Scientist: The target is a uracil-DNA glycosylase-like domain, and the binder is a 66-residue minibinder.

Target sequence: MLRGFPPVAAADTHTLILGSFPGEASLAATQYYAHPRNQFWRLLGAVLDEPLAELAYDERLRRVLAHGIGVWDVLAACTREGSLDAAIRNASPNDFASLRAHAPKLAKVCFNGKTAGRFAPVIGAAGYATLVLPSSSPANAMLSFDQKLRLWRDILT

Starting binder: MLEKVESLLEQLKKTDDRDEQEKIFEQLLAIMMASPKEEGKKFGKMIFDVAHKNGLGFLITDDDDN

The predicted pose of the binder on its target:
Amino acid sequence: MLRGFPPVAAADTHTLILGSFPGEASLAATQYYAHPRNQFWRLLGAVLDEPLAELAYDERLRRVLAHGIGVWDVLAACTREGSLDAAIRNASPNDFASLRAHAPKLAKVCFNGKTAGRFAPVIGAAGYATLVLPSSSPANAMLSFDQKLRLWRDILT
Amino acid sequence: MLEKVESLLEQLKKTDDRDEQEKIFEQLLAIMMASPKEEGKKFGKMIFDVAHKNGLGFLITDDDDN
Repeated sequence: MLRGFPPVAAADTHTLILGSFPGEASLAATQYYAHPRNQFWRLLGAVLDEPLAELAYDERLRRVLAHGIGVWDVLAACTREGSLDAAIRNASPNDFASLRAHAPKLAKVCFNGKTAGRFAPVIGAAGYATLVLPSSSPANAMLSFDQKLRLWRDILT
Repeated sequence: MLEKVESLLEQLKKTDDRDEQEKIFEQLLAIMMASPKEEGKKFGKMIFDVAHKNGLGFLITDDDDN
């Protein structure tokens, strides 16, 4: 049984970015988006005008939180062979209702990729604005970095 | 909720319409997410097992995870 990470959020967090579940490199490092070819930190850095990919991980989290941005995943636990979302089995969801107490100002939830994006209707029905983003995963070669970035800039809107 | 999940899973297996498959899958995920932890874990197993076994992997995603 694989287990994901706790949410990175604070009382002033207004926007949360949700992935599906951490990949193998991220689980091994105990860090969100640790695979060296994952574009998450480069994309979010460009959106926030912060050099996130060049910073130590704990400083990335501090900078992201200072901008009112949180990070989490839709799944709390699963079994999986490899890192592919299509291989996910025995999935358990995270308790999103509990976020209201930790981040009472949360108003918008962005979804990093299609698997996480399947949860946009239920999150939207709970009263949050929702945005499904093109995946930052290296497997998403359909869009260039700049094409992804144009869509990722809507995180701030 | 178990009976509703089982009924939706039977409907999911029987429909050939992709839009209807997506609607049913999203209803199943909403039930899973709204359920208490032990039930949510059980429903997650059922939902993802059915999708995998029935060639419905496109409902989960084409992308690698992070």

What is the site like?

Colleague: It spans a target helix bearing R118, F119 and V122, the stretch from D85 to P93, and loops around S20 and S137. Every structure and binding outcome here is computed, not measured. Each round makes replacements in the template, the best binder so far.

Scientist: Round one is A30D/K41N/K45Q. Binder A30 rests on target V122, K41 grazes target A91, and K45 lies against target N90. Is binding predicted to be poorer or stronger?

Colleague: Far poorer, with no reliable pose. Putting aspartate against hydrophobic V122 may be costly, but the three effects cannot be separated.

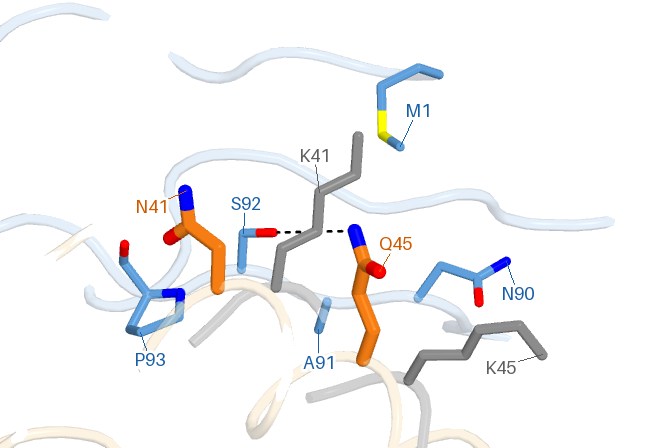
K41N and K45Q near target N90, A91 and S92, with old side chains gray, new ones orange and target residues blue. These views use one predicted model apiece and draw its polar contacts as dashes; only those that persist from model to model count as bonds in the text.

Scientist: E26, on the binder's second helix, forms a salt bridge with target R118. What is expected of E26K?

Colleague: Probably much diminished binding. No convincing complex emerges, plausibly because attraction to the arginine becomes repulsion.

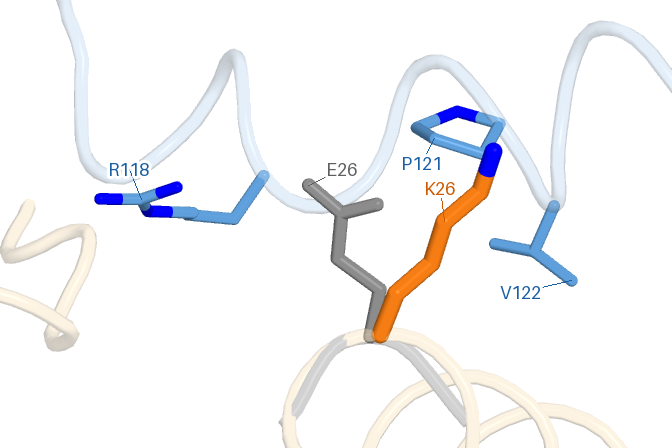
E26K laid onto the template's pose, near target R118, P121 and V122.

Scientist: D65, in the binder's tail, only brushes target G23, S83 and S137. Is D65A a gain, loss or wash?

Colleague: A predicted gain, so it enters the template. The A65 backbone hydrogen-bonds to target S137, and binder E26 now packs against target R118. Shedding a little-used charge may let the tail settle.

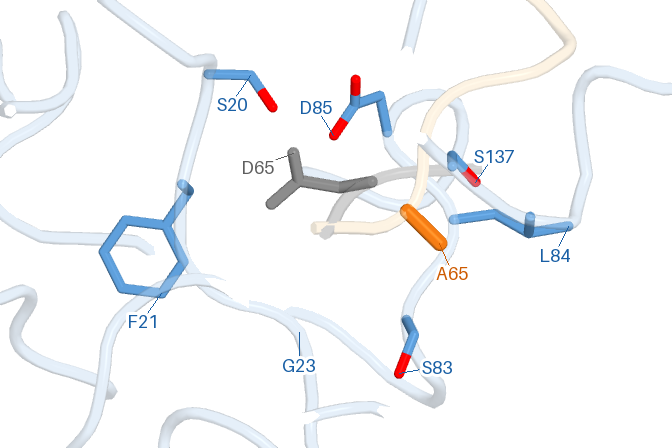
D65A near target G23, S83 and S137.

Scientist: Characterise L59W/A65L. Both binder loop residues make backbone hydrogen bonds, L59 to target R118 and A65 to target S137.

Colleague: Very unfavourable: predicted binding suffers, and the pose is uncertain. Either larger side chain might crowd the backbone away from its partner.

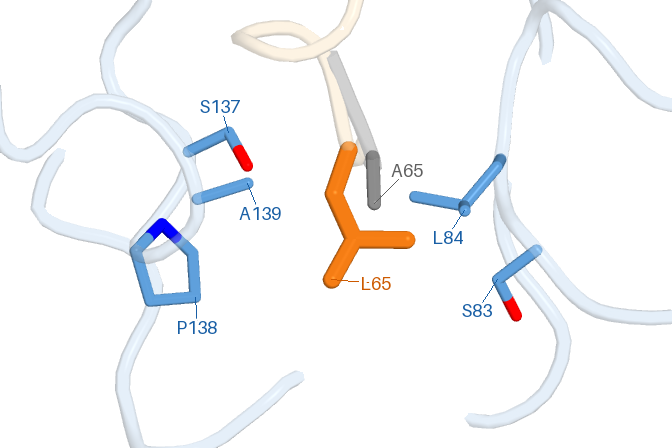
A65L near target L84, S137 and P138.

Scientist: F48, on the binder's third helix, sits against target I88 and A91. Could F48Y give a tighter hold?

Colleague: No, a looser one is predicted. Tyrosine keeps both contacts, but binder K45 stops packing against target N90. The added hydroxyl may shift the helix in this template.

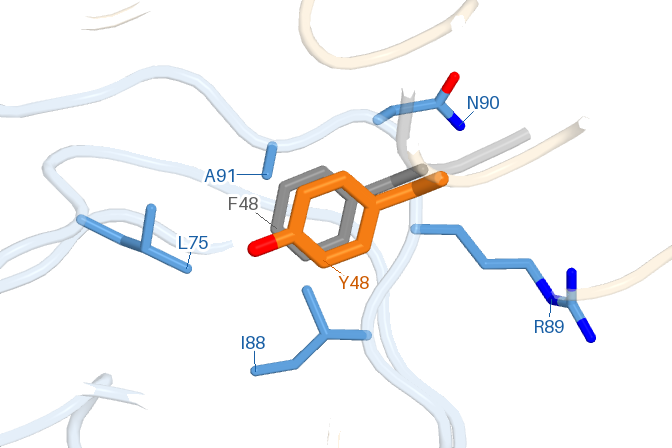
F48Y near target I88, N90 and A91.

Scientist: Binder E26 both touches target R118 and pairs with its charge. Does E26I bind more poorly or more strongly than the template?

Colleague: More poorly, by prediction. Isoleucine reaches target P121 instead, which apparently cannot repay the lost salt bridge.

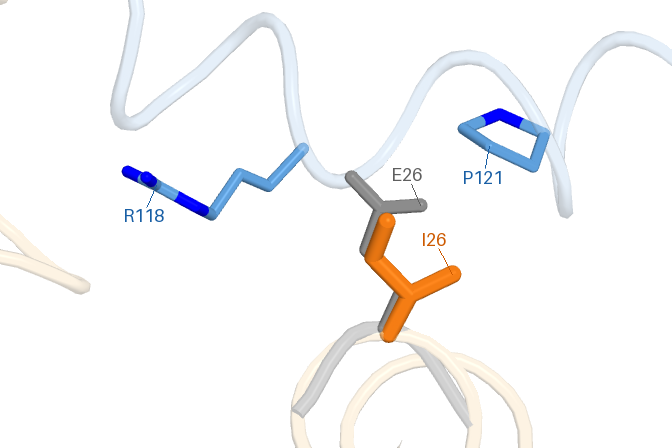
E26I near target R118 and P121.

Scientist: K53, on the binder's third helix, has no lasting target contact. What should we expect from K53D?

Colleague: Probably improved binding, and it is carried forward. D53 forms a salt bridge with target R89, so matching that arginine's positive charge is the likely benefit.

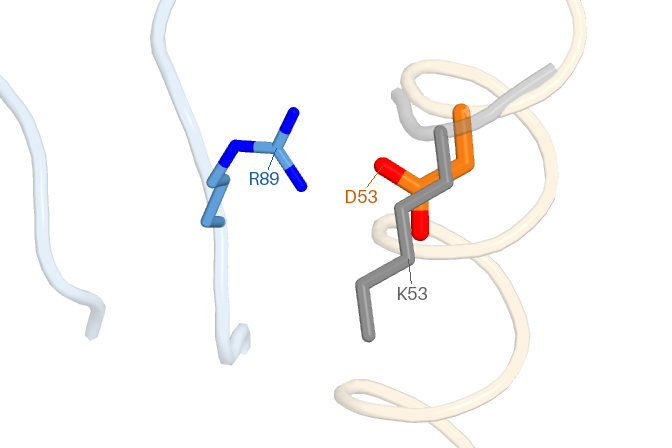
K53D near target R89.

Scientist: Binder L29 leans on target R118 and F119, M33 touches target F119 and I123, and L59's backbone bonds to R118. L29R/M33Q/L59A: gain, loss or wash?

Colleague: A large predicted loss, without a dependable pose. Polar side chains probably suit this hydrophobic patch badly, though no single replacement can be blamed.

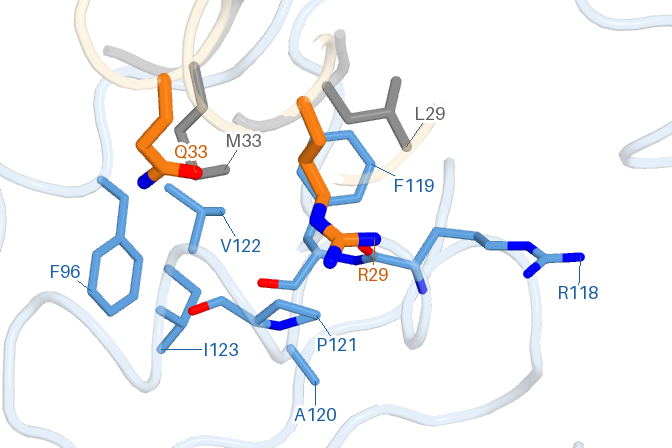
L29R and M33Q laid onto the template's pose, near target R118, F119 and I123.

Scientist: How would you characterise E26D, which shortens the binder acid paired with target R118?

Colleague: Unfavourable: modelled binding suffers. The salt bridge survives, but other contacts rearrange. Binder E22 stops packing against R118, and M33 trades target I123 for V122. Glutamate's reach seems to matter along with its charge.

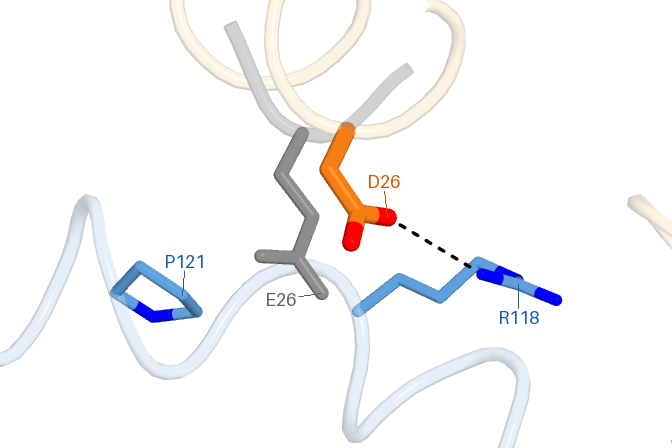
E26D near target R118 and P121.

Scientist: In the binder's loop, G57 has no regular partner, while I60's backbone hydrogen-bonds to target T115. Could G57K/I60V tighten the hold?

Colleague: Yes, a tighter hold is predicted, and both join the template. K57 meets target A86, while V60 keeps the bond and also nestles against T115. Binder K45 gains a backbone bond with target A91, although H52 loses bonds to the target backbone. The loop may fit better, through either replacement or both.

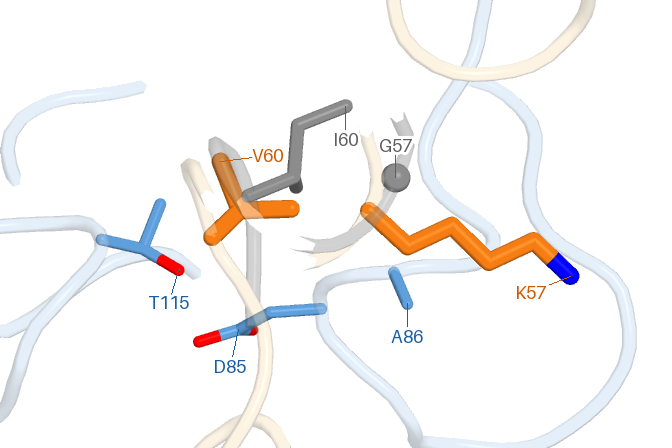
G57K/I60V near target D85, A86 and T115.

Scientist: H52, on the binder's third helix, touches target A87 and R89 and hydrogen-bonds to the latter. Is H52Y weaker or stronger than the template?

Colleague: Far weaker in the prediction, with no trustworthy pose. In these surroundings, the larger ring may fit poorly or sacrifice the hydrogen bond.

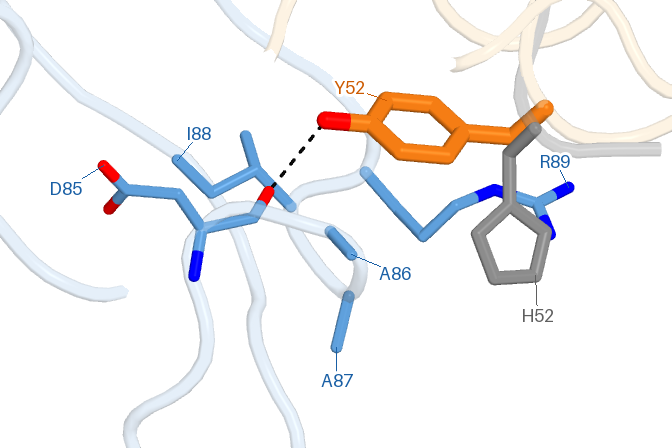
H52Y near target A87, I88 and R89.

Scientist: What is the expected outcome of L29H, where the binder's leucine lies against target R118 and F119?

Colleague: Probably greatly diminished binding. The binder finds no clear placement, suggesting that a polar ring cannot replace leucine's hydrophobic packing.

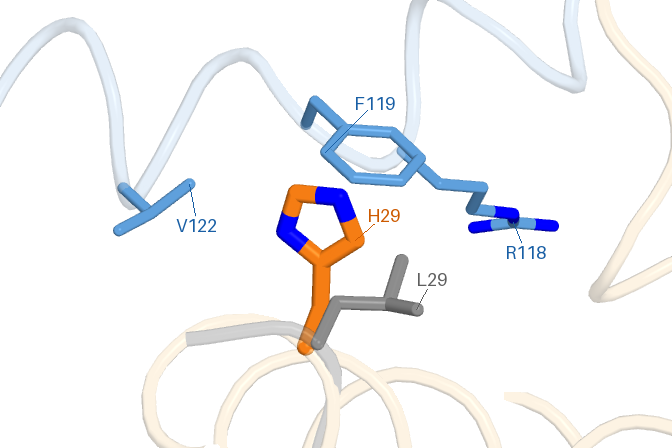
L29H laid onto the template's pose, near target R118, F119 and V122.

Scientist: Binder K45 touches and hydrogen-bonds to target N90, and shares a backbone bond with target A91. Quick check on K45L: gain, loss or wash?

Colleague: A heavy predicted loss, leaving the pose unresolved. Leucine's side chain cannot hydrogen-bond, which probably matters beside an asparagine.

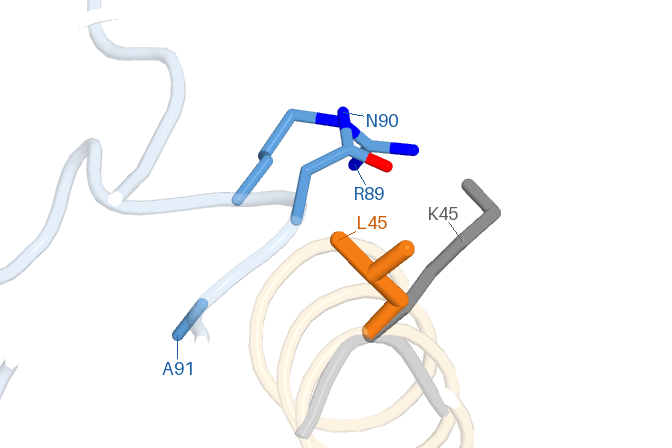
K45L laid onto the template's pose, near target R89, N90 and A91.

Scientist: Characterise L29F/D63L. Binder L29 contacts target R118 and F119, while D63, in the tail, skims target K114, S135, S137 and A139.

Colleague: Strongly unfavourable for computed binding, with no credible pose. Phenylalanine may be too bulky, or leucine may upset the polar tail; this pair cannot tell us which.

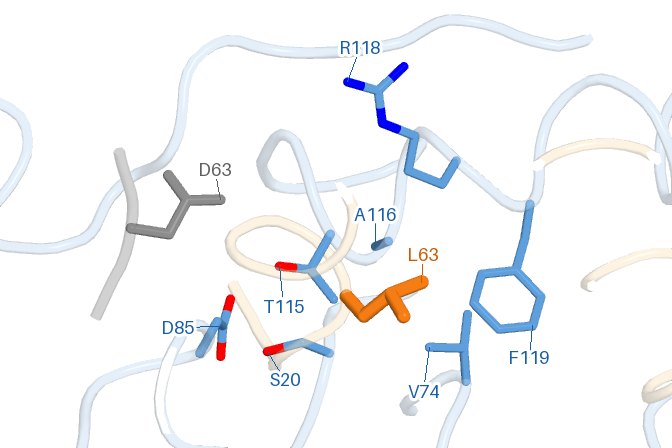
D63L laid onto the template's pose, near target S20, D85 and T115.

Scientist: E22, on the binder's second helix, lies along target R118 and forms a salt bridge with it. Could E22N hold more tightly?

Colleague: No, the modelled hold is looser. N22 hydrogen-bonds to R118, but a neutral amide probably offers less than the charge pair did.

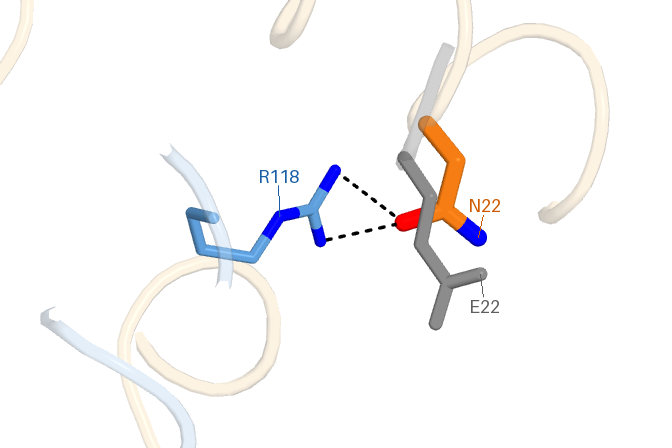
E22N near target R118.

Scientist: L29A trims the binder side chain touching target R118 and F119. Does it bind more poorly or more strongly?

Colleague: Much more poorly, the prediction says, and no definite pose appears. Alanine is nonpolar but probably too small to fill the space.

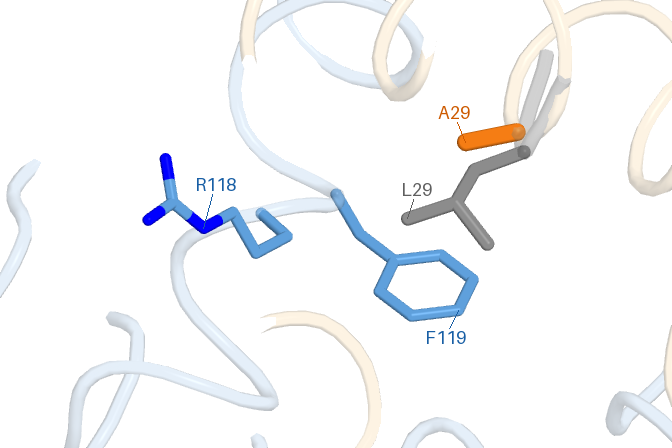
L29A laid onto the template's pose, near target R118 and F119.

Scientist: What is expected of A34L/F48Y/H52Y? A34, on the binder's second helix, has no consistent contact. F48 touches target L75, I88 and A91, and H52 touches target A87 and bonds to R89.

Colleague: Probably much improved binding, and all three enter the template. L34 reaches target V122, Y48 keeps I88 and A91, and Y52 spreads across target E81, A87 and R89. Binder V60 gains a backbone bond to target I88, and D62 bonds to target S20 and A86, although E26 loses its salt bridge.

Each tyrosine fared worse alone, F48Y in an earlier template. The combination may seat the binder differently, but A34L never appears alone, so it cannot take the credit.

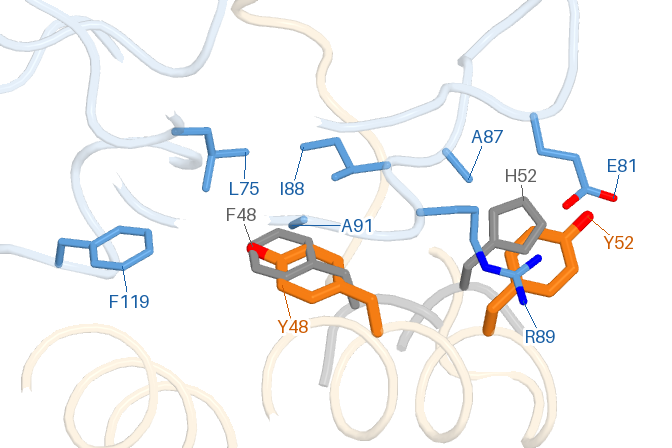
F48Y and H52Y near target E81, A87, I88, R89 and A91.

Scientist: Binder M33 touches target F119. D64 hydrogen-bonds to target S135 and the backbone of K114 and T115, while N66 bonds to target F21, S26, Y33 and D73. M33H/D64S/N66V: gain, loss or wash?

Colleague: A large predicted loss, with no reliable placement. Serine lacks aspartate's charge and reach, valine lacks asparagine's amide, and histidine is more polar than methionine. Any of these could contribute.

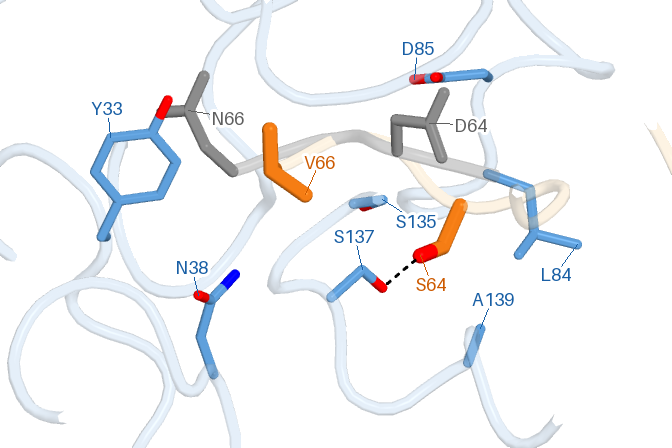
D64S and N66V near target Y33, S135 and S137.

Scientist: Which design is best overall?

Colleague: The template from round seventeen, carrying A34L/F48Y/H52Y/K53D/G57K/I60V/D65A. It is predicted to bind far better than the start, with a confidently modelled interface.

Final binder: MLEKVESLLEQLKKTDDRDEQEKIFEQLLAIMMLSPKEEGKKFGKMIYDVAYDNGLKFLVTDDDAN

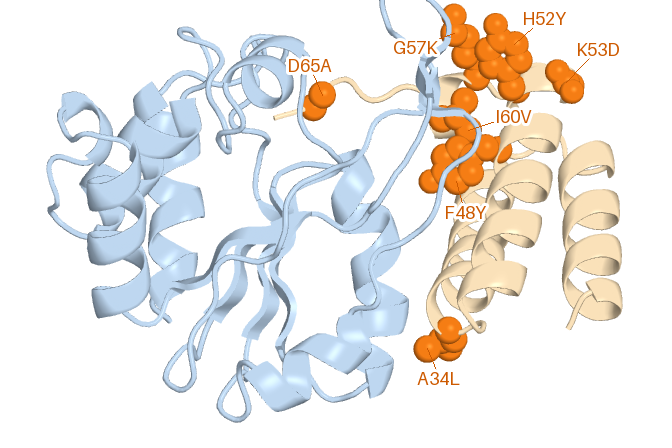
The final complex, with the target pale blue, the binder pale orange and side chains that differ from the start as orange spheres.

Scientist: What does this target want from a binder?

Colleague: The predictions favour hydrophobic side chains over target F119 and V122, supplied by binder L29, A30, M32, M33 and L34. Leucine at 29 looks especially important. Beside that patch, they favour glutamates at binder 22 and 26, facing target R118.

On the third helix, they favour K45 bonding to target N90 and acids near target R89. D53 makes that salt bridge when introduced, while binder D49 makes it in the final model. Tyrosines at 48 and 52 are favoured together with L34, but not singly.

In the tail, they favour a small residue at 65, backbone hydrogen bonds such as V60's, and the polar contacts of D62, D64 and N66. They argue against polar groups on the hydrophobic patch, shrinking binder L29, a positive charge at 26 and leucine at 45. Bulky hydrophobic replacements in the tail also look risky, though that evidence comes only from combined changes.